# Substitutions on a Three-Helix Minibinder for a Nuclear Transport Factor 2 Family Protein

The target is a nuclear transport factor 2 family protein from *Fibrobacter* sp.

Target sequence: MSRTTQEVFDSHLLLTLDWDLQTDIETNYSPGCILLSSYGAFYGRKGIQNAFRILESQIPDADFLYKTKSVFGEIAFLEWQAESDDVYIDDGADTYLIREGKIIGQTIHYTLQKRQK

Starting binder sequence: MDFYKLRRRTAKIDTEEEILEYIEYLKELLAALRGDPNATEEEIDDMELALRIAQIHYIEWFAQ

Modelled complex:
Amino acid sequence: MSRTTQEVFDSHLLLTLDWDLQTDIETNYSPGCILLSSYGAFYGRKGIQNAFRILESQIPDADFLYKTKSVFGEIAFLEWQAESDDVYIDDGADTYLIREGKIIGQTIHYTLQKRQK
Amino acid sequence: MDFYKLRRRTAKIDTEEEILEYIEYLKELLAALRGDPNATEEEIDDMELALRIAQIHYIEWFAQ
């Protein structure tokens, strides 16, 4: 029995707050998923892992805040912020296409901003 | 090889000279890994990612 779009989205958000990327990817992402960002296209679960590792390296030890969460049909939408010691993001936005209990498509946009120190 | 540490080192780099030197260093490590018959596909993929992250850092903060 497949999970609903809401259930997948909620699971993904919970696991990313804990930065448990392996569990998130295994549980919530389709093997054939595609993520698009300003850095290009990322294919499959390895692609998702790479995209998250890029973000992780850009904002190490970040505190994440979810701002907007919206689900309708097969689509989920997230607005988020992230803060670390040297860098912050205040315009994070993702869209997810969720089908048959798995994320099959995602877009992500964010702008890195440097703190004065 | 600790690829996590290689990826995290990039975030601490504050000068154009240092990031360009680090990118060259990662290219050398990747070339050595590609020439190593014992290297796994995952090790090569992880080193390629570390290099990509450093190149993104250069573009984001210094290439302008």

Every structure, contact and binding outcome described here is the output of a computer model; none has been measured in a laboratory.

## G35A, R52M and E60I

The first mutant carries three substitutions, G35A, R52M and E60I, and together they are predicted to be neutral. The starting design therefore remains the working design. Gly35, in the binder's helix 2, has no steady contact with the target, and neither does its alanine replacement. Arg52, in helix 3, begins with a side-chain hydrogen bond to the backbone of target Tyr39 and packs against target Phe42. Met52 gives up the hydrogen bond and packs on target Tyr39, Phe42 and Ile54. Glu60, near the end of helix 3, rests on target Leu112, whereas Ile60 makes only slight contact with target Tyr39, Gln58 and Leu112. The binder's Ala11 also loses its packing on target Pro60. Perhaps the greasy contact gained at 52 is offset by what is lost elsewhere.

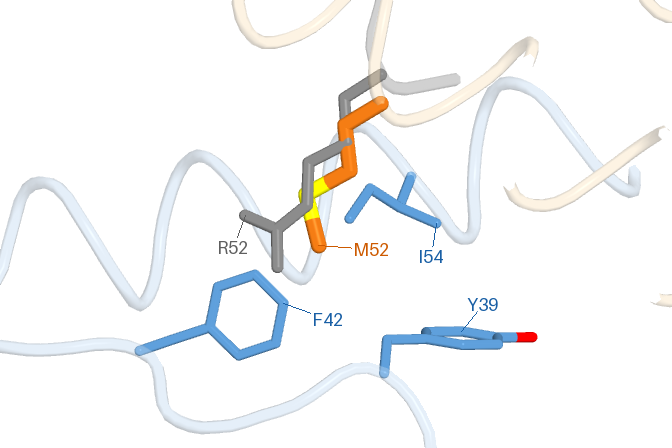
Close-up of R52M, with the old side chain in gray, the new one in orange, and target residues Tyr39, Phe42 and Ile54 in blue. Only one of the repeated predictions is pictured each time, with dashes for its possible hydrogen bonds; some don't hold up in repeat predictions, and the text doesn't count them.

## R7N, L49F and R52E

This mutant combines R7N in helix 1 with L49F and R52E in helix 3, and it is predicted to weaken binding severely. The working design is unchanged. In that design, binder Arg7 pairs with target Glu56 while lying close to the like-charged target Arg53, and binder Leu49 packs on target Asn50, Arg53 and Ile54. Arg52 holds the Tyr39 backbone and covers Phe42. For the mutant, the modelled complex is too uncertain for any replacement contact to be trusted. One plausible factor is charge: R7N removes a positive charge next to Glu56, and R52E reverses one. The three effects cannot be separated.

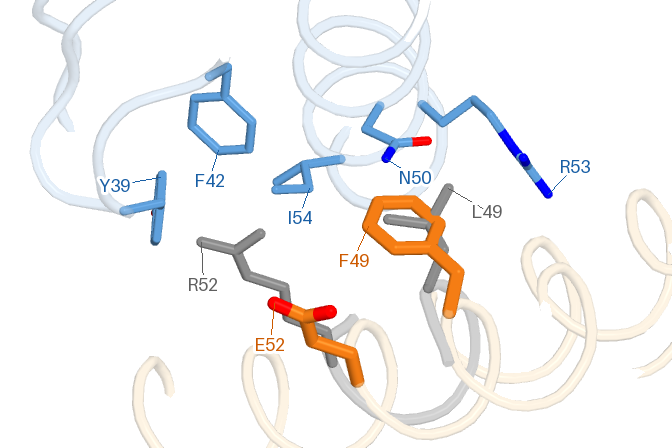
Close-up of L49F and R52E, with target residues Tyr39, Phe42, Asn50, Arg53 and Ile54.

## D14P and D46F

D14P, in the loop after the binder's helix 1, is paired here with D46F, in helix 3. The pair is predicted to be highly damaging, so neither substitution is kept. Asp14 has no steady contact with the target at this stage. Asp46 does: its negative charge forms a salt bridge with target Lys46. Phenylalanine carries no charge and cannot make that pairing, which may contribute to the loss. The placement of the mutant on the target is itself unreliable, however, and the part played by Pro14 remains unknown.

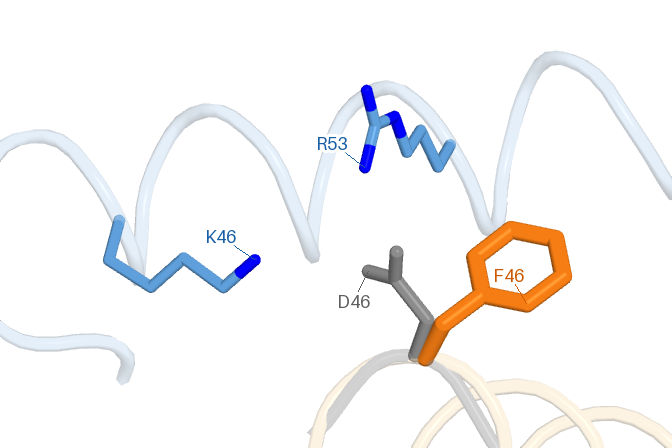
Close-up of D46F, with the mutant laid onto the earlier design's pose, near target residues Lys46 and Arg53.

## R52F

Here a single substitution, R52F, is made in the middle of helix 3. It is predicted to strengthen binding, and it is carried forward into the working design. The old arginine held the backbone of target Tyr39 through a side-chain hydrogen bond and packed on target Phe42. Phe52 gives up both interactions and instead packs on target Tyr39 and Ile54. Nearby, binder Ile56 loses its contact with Ile54 but still has Tyr39. Because nothing else changes, the gain belongs to this substitution. The likely reason is that an aromatic, uncharged side chain suits a surface made of an aromatic ring and an aliphatic residue.

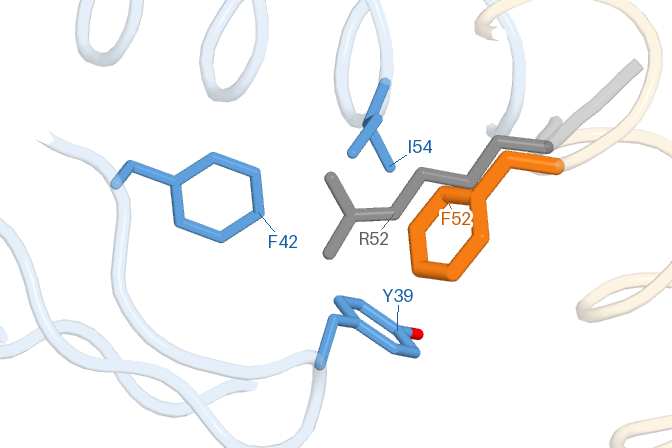
Close-up of R52F, with target residues Tyr39, Phe42 and Ile54.

## Y4S, I56L and E60F

Y4S in helix 1 joins I56L and E60F in helix 3, and the combination is predicted to be strongly deleterious. The working design keeps its tyrosine, isoleucine and glutamate. The listed contacts give little warning of such a fall. Tyr4 only grazes target Glu56, and Ser4 loses even that. Leu56 still packs on target Tyr39, as Ile56 did, and Phe60 still packs on target Leu112, as Glu60 did. The contacts do not explain the result, and the mutant does not show which substitution is responsible. It does show that keeping the same contact partners is no guarantee of keeping the predicted affinity.

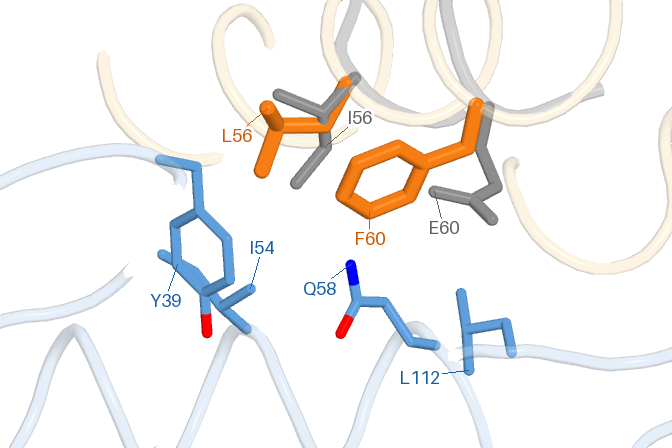
Close-up of I56L and E60F, with target residues Tyr39, Ile54, Gln58 and Leu112.

## P37G

P37G changes one residue in the loop between the binder's helices 2 and 3, and it is predicted to be tolerated, with binding about the same. It is not carried forward. Neither Pro37 nor Gly37 has a steady contact with the target. The simplest inference is that this loop lies away from the interface, so a change in side-chain size there has little to act on.

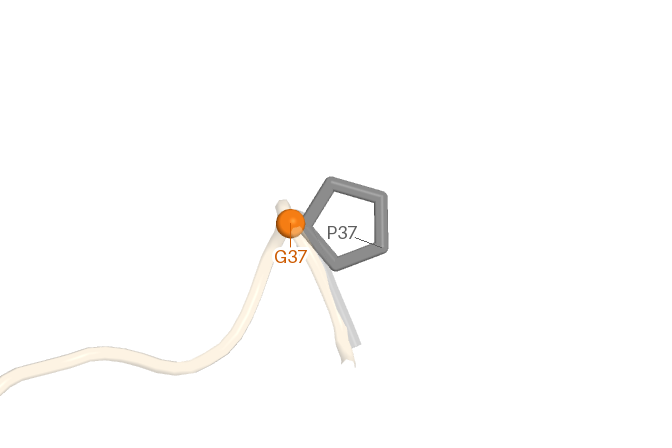
Close-up of P37G, where no target residue is close enough to be drawn.

## T10S, E28G and E42D

Three substitutions, one in each helix, make up this mutant: T10S, E28G and E42D. Together they are predicted to be beneficial, and all three enter the working design. Positions 10 and 28 have no steady contact with the target before or after. Glu42 has none either, while the shorter Asp42 just reaches target Lys46. The larger changes appear at residues that were not substituted. Binder Arg8 gains a salt bridge with target Glu56 and packs on target Ser57, and binder Asp45 gains a salt bridge with target Lys46. These added pairings of opposite charge may account for the improvement, but the credit cannot be assigned to any one of the three.

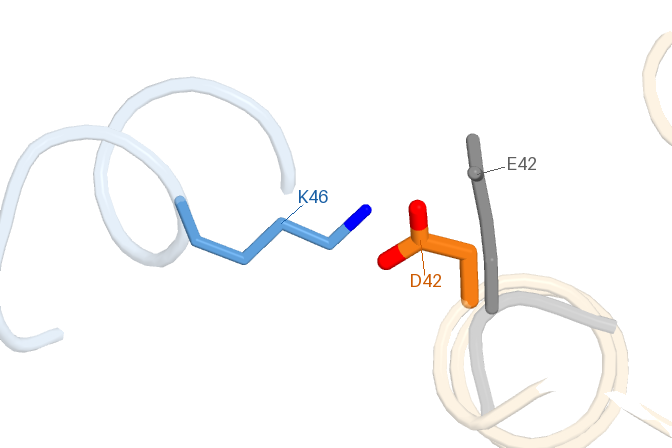
Close-up of E42D, with target residue Lys46.

## D45K and W61F

D45K and W61F, both in helix 3, are tried together and are predicted to weaken binding. The working design retains Asp45 and Trp61. Asp45 packs on target Lys46 and forms a salt bridge with it, but Lys45 has no steady contact. Phe61 keeps the tryptophan's partners, target Leu112, Gln113 and Lys114. Elsewhere, binder Arg7 gains a side-chain hydrogen bond to target Ser57 and packs on it, and the backbone of binder Ala11 gains a hydrogen bond to target Lys114. Binder Leu49 loses its packing on target Asn50. The clearest chemical fault is at 45, where a lysine replaces an attraction to Lys46 with like charge. A cost from the smaller ring at 61 cannot be excluded.

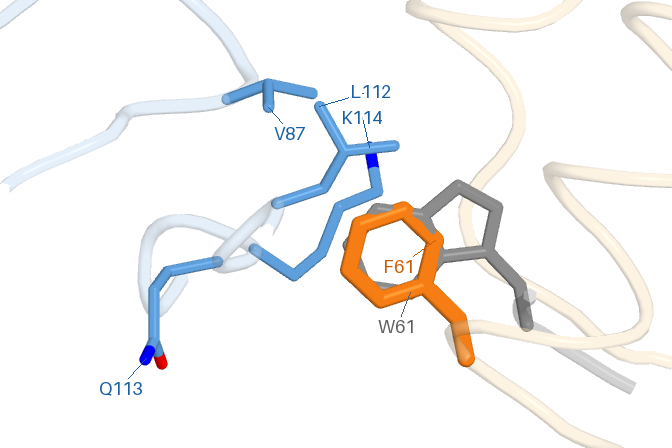
Close-up of W61F, with target residues Val87, Leu112, Gln113 and Lys114.

## R7V and I53F

This mutant joins R7V in helix 1 to I53F in helix 3, and the two are predicted to be severely damaging. Neither is kept. Arg7 lies against target Arg53 despite the like charge, while Val7 packs on target Ser57 instead. Phe53 keeps the isoleucine's packing on target Ile54 and Ser57 and adds Gln58. There are further gains: binder Phe3 packs on Arg53, Phe52 on Phe42, and Ile56 on Ile54. Against them, binder Arg8 loses its salt bridges with target Glu56 and Asp61 and its packing on Ser57. The loss of those charge pairs may outweigh the added packing, though the two substitutions cannot be judged separately.

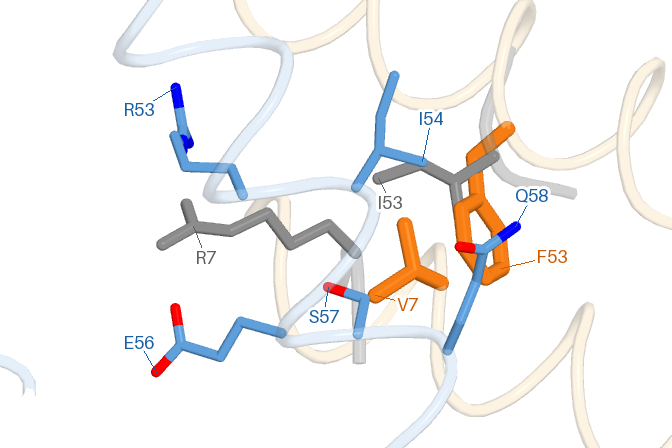
Close-up of I53F and R7V, with target residues Arg53, Ile54, Glu56, Ser57 and Gln58.

## R7D and F52S

R7D and F52S are combined next, and the mutant is predicted to bind far more weakly than the working design, which stays as it was. On charge alone, R7D looks attractive, since Asp7 forms a salt bridge with target Arg53 where Arg7 faced a like charge. At 52, however, the phenylalanine's packing on target Tyr39 and Ile54 disappears, and Ser52 has no steady contact. Binder Ile56 recovers its packing on Ile54. Arg8 loses Ser57, Ala11 loses target Pro60, and binder Asp14 loses a salt bridge with target Lys114. A small polar serine probably cannot replace the aromatic surface of Phe52, but the share due to R7D is unresolved.

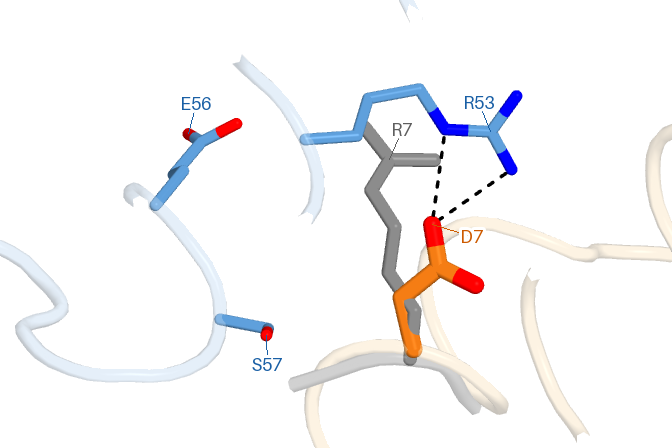
Close-up of R7D, with target residues Arg53, Glu56 and Ser57.

## L49Y and F52W

Both substitutions here, L49Y and F52W, enlarge side chains in the center of helix 3. The pair is predicted to be strongly deleterious and is not adopted. Leu49 packs on target Asn50, Arg53 and Ile54, while its neighbor Phe52 covers target Tyr39 and Ile54. No dependable contacts can be read for Tyr49 or Trp52, because the predicted arrangement is uncertain. Excess bulk where both residues meet Ile54 is a possible reason, and the mutant does not reveal which side chain matters more.

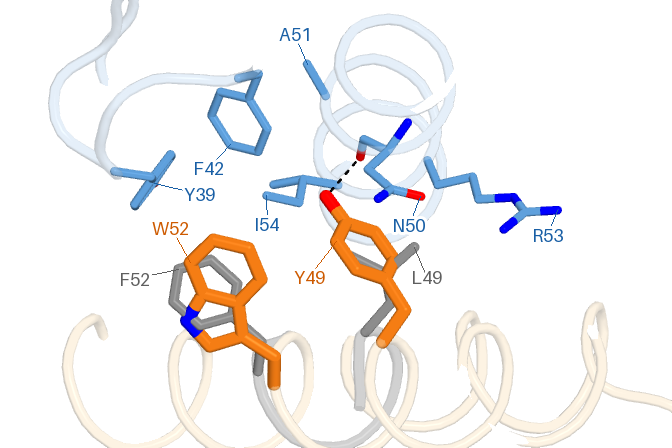
Close-up of L49Y and F52W, with target residues Tyr39, Phe42, Asn50, Ala51, Arg53 and Ile54.

## D14E, I53S and E60M

D14E in the loop is combined with I53S and E60M in helix 3, and the trio is predicted to weaken binding greatly. The working design does not change. Glu14 preserves the salt bridge with target Lys114. Met60 keeps target Leu112 and adds Tyr39. Position 53 fares differently: Ile53 packs on target Ile54 and Ser57, but Ser53 scarcely meets Ser57. Binder Tyr4 now packs on Glu56 and Ser57, and the side chain of Arg7 hydrogen-bonds to the backbone of Arg53. Arg8, however, loses its salt bridges with Glu56 and Asp61, and Ala11 loses Pro60. The exchange of a greasy side chain for a small polar one beside Ile54 is a likely contributor, not a proven sole cause.

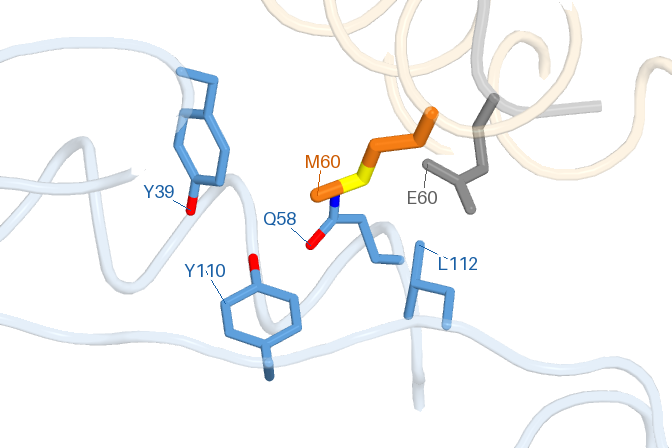
Close-up of E60M, with target residues Tyr39, Gln58, Tyr110 and Leu112.

## L49V and I53M

L49V and I53M keep both helix 3 positions hydrophobic, yet together they are predicted to be severely damaging. Leu49 and Ile53 remain in the working design. Leu49 packs on target Asn50, Arg53 and Ile54, and Ile53 on target Ile54 and Ser57. The mutant's pose is too poorly defined to show what Val49 and Met53 do. Since greasy character is retained at both sites, a change in size or shape may be the problem, but the contacts cannot confirm it.

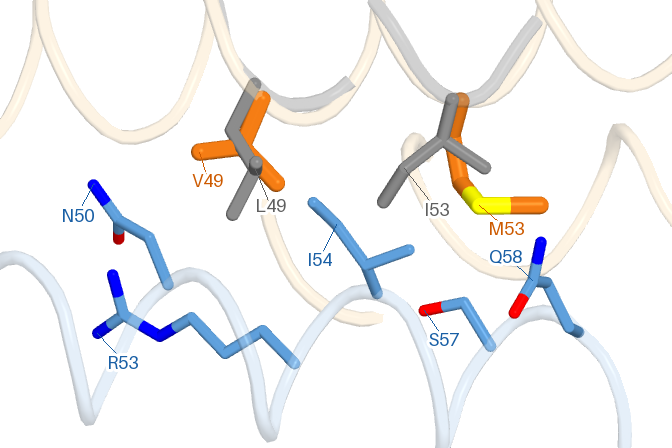
Close-up of I53M and L49V, with target residues Asn50, Arg53, Ile54, Ser57 and Gln58.

## R8P, D45Q and L49I

R8P in helix 1 comes with D45Q and L49I in helix 3. The mutant is predicted to be highly deleterious, and the working design is retained. The binder also shifts on the target. Arg8 had formed salt bridges with target Glu56 and Asp61 and packed on Ser57 and Pro60, but Pro8 has no steady contact. Gln45 loses the salt bridge with Lys46 and only brushes Lys46 and Asn50. Ile49 keeps Asn50 and Arg53 but not Ile54. Arg7 leaves Arg53, and Asp14 loses Lys114. In partial compensation, Ile53 packs on Arg53, the side chain of Glu60 hydrogen-bonds to Gln58, and its backbone does so to Lys114. The loss of charge at 8 and 45 offers a reasonable explanation, with the contribution of L49I left open.

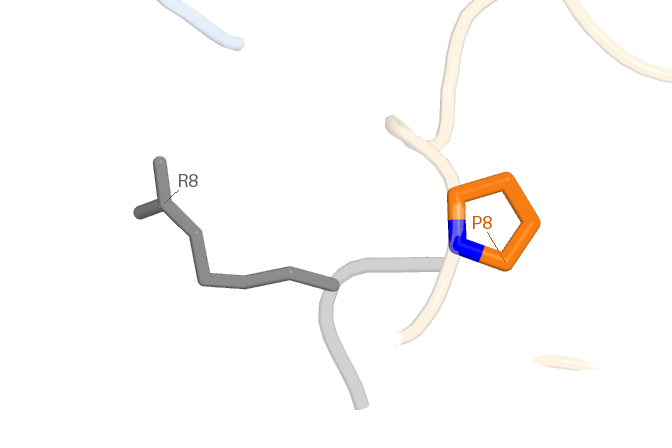
Close-up of R8P, with the old binder laid onto the new pose and no target residue close enough to be drawn.

## Y4Q, R8K and W61Y

Y4Q and R8K in helix 1 accompany W61Y in helix 3, and this combination is predicted to weaken binding severely. None of the three is carried forward. Gln4 touches target Glu56 as lightly as Tyr4 did. Lys8 keeps the positive charge and the salt bridge with Glu56, and packs on that residue, but it loses the bridge to Asp61 and the packing on Ser57 and Pro60. Tyr61 holds only target Lys114, without the tryptophan's contacts with Leu112 and Gln113. The narrower set of contacts at 8 and 61 fits the poorer prediction, although the mutant cannot divide the blame.

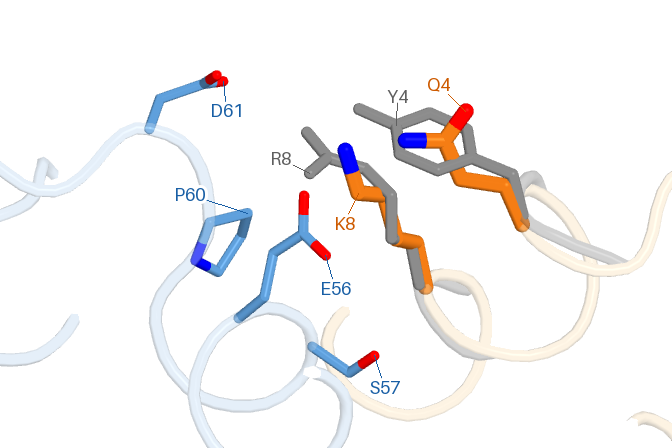
Close-up of R8K and Y4Q, with target residues Glu56, Ser57, Pro60 and Asp61.

## F52V and W61D

F52V and W61D remove two aromatic side chains from helix 3, and the mutant is predicted to be strongly damaging. The working design keeps both rings. Phe52 packs on target Tyr39 and Ile54, and Trp61 on target Leu112, Gln113 and Lys114. With the substitutions in place, the modelled complex no longer gives reliable contacts at either site. The loss of aromatic surface is a sensible inference, since Val52 is smaller and Asp61 is both small and charged, but the two effects remain entangled.

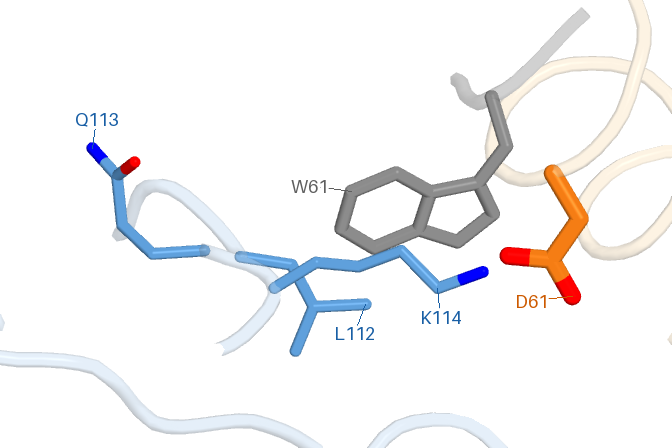
Close-up of W61D, with target residues Leu112, Gln113 and Lys114.

## E41Q

E41Q, a single substitution near the start of helix 3, is predicted to be neutral. The working design keeps Glu41. Neither the glutamate nor the glutamine has a steady contact with the target, so the loss of one negative charge here appears to matter little. The salt bridge between binder Asp14 and target Lys114 does disappear, yet predicted binding hardly moves. That suggests the bridge is not essential in this setting.

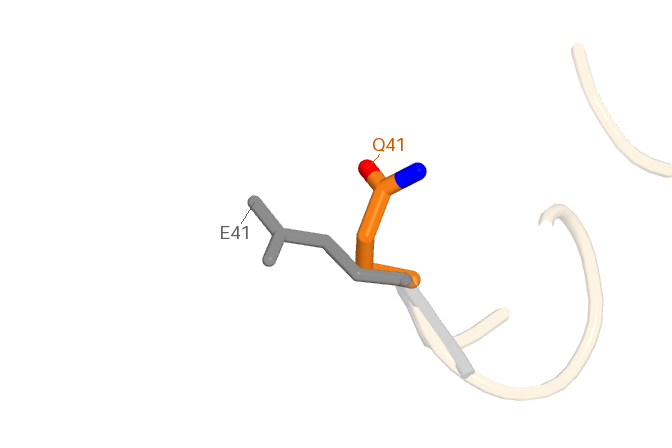
Close-up of E41Q, where no target residue is close enough to be drawn.

## Y4K and E60R

Y4K in helix 1 and E60R in helix 3 are introduced together and are predicted to be advantageous. Both join the working design. Lys4 touches target Glu56 only lightly, as Tyr4 did. Glu60 packed on target Leu112, while Arg60 forms a side-chain hydrogen bond to that residue's backbone. Binder Arg7 also packs on Ser57, and the Asp14 salt bridge with Lys114 is lost. The new polar contact at 60 is a likely source of the gain, but a contribution from the positive charge at 4, close to Glu56, cannot be ruled out.

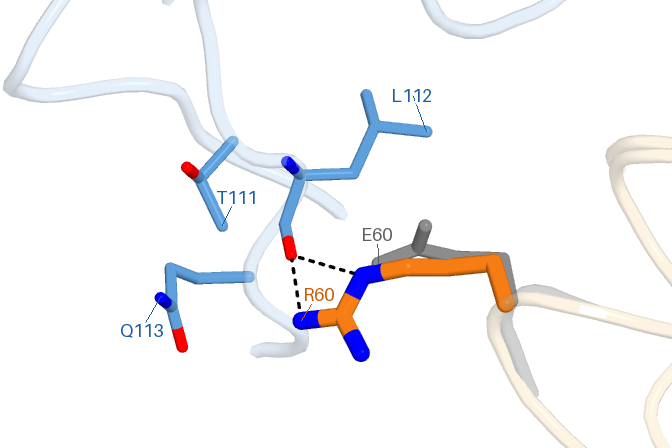
Close-up of E60R, with target residues Thr111, Leu112 and Gln113.

## The final design

The overall best design carries Y4K, T10S, E28G, E42D, R52F and E60R, and is predicted to bind far better than the starting design.

Final binder sequence: MDFKKLRRRSAKIDTEEEILEYIEYLKGLLAALRGDPNATEDEIDDMELALFIAQIHYIRWFAQ

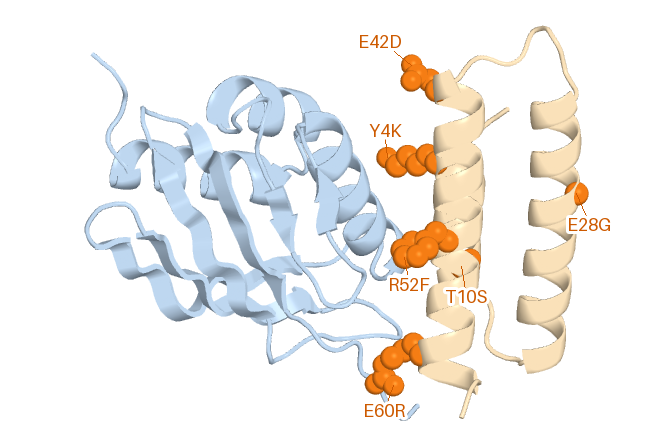
The whole final complex, with the target in pale blue, the binder in pale orange, and the side chains that differ from the start shown as orange spheres.

## What this target wants from a binder

The predictions favor a hydrophobic stripe along helix 3, framed by charged and polar contacts. At its center is position 52, where phenylalanine packs on target Tyr39 and Ile54. R52F is the only contact-making substitution tested alone, so it is the firmest lesson. Methionine appeared in a neutral combination, while glutamate, serine, tryptophan and valine all appeared in strongly damaging ones.

Around it, the predictions favor keeping Leu49 against Asn50, Arg53 and Ile54, Ile53 against Ile54 and Ser57, and Ile56 against Tyr39. Every mutant altering these residues fares far worse, even when the replacement is also hydrophobic. Each carries other substitutions too, so the exact penalty at any one position is unknown. At 61, tryptophan on Leu112, Gln113 and Lys114 is the best-supported choice: the mutant with phenylalanine is worse, and those with tyrosine or aspartate are far worse.

Charge needs to match locally. Arginine at 8 is favored beside Asp61, Ser57 and Pro60, and the mutants with lysine or proline there do badly. Acidic residues at 45 and 46 suit the basic patch of Lys46 and Arg53; in the final model, Asp46 pairs with Arg53. Arg7 is a caution against judging by charge alone. It sits near Arg53, yet the mutants with asparagine, valine or aspartate in its place are all far worse, always in company with other changes.

At 60, arginine reaching the backbone of Leu112 belongs to a favorable pair, whereas phenylalanine and methionine occur in damaging sets and isoleucine in a neutral one. The salt bridge from Asp14 to Lys114 seems dispensable, since it vanishes in both a neutral and an improved mutant. Away from the interface, P37G and E41Q are tolerated on their own, which marks those positions as places of greater freedom. The predictions advise against small polar, wrongly charged or badly sized side chains along the central stripe, and against trusting a preserved contact as proof of preserved binding.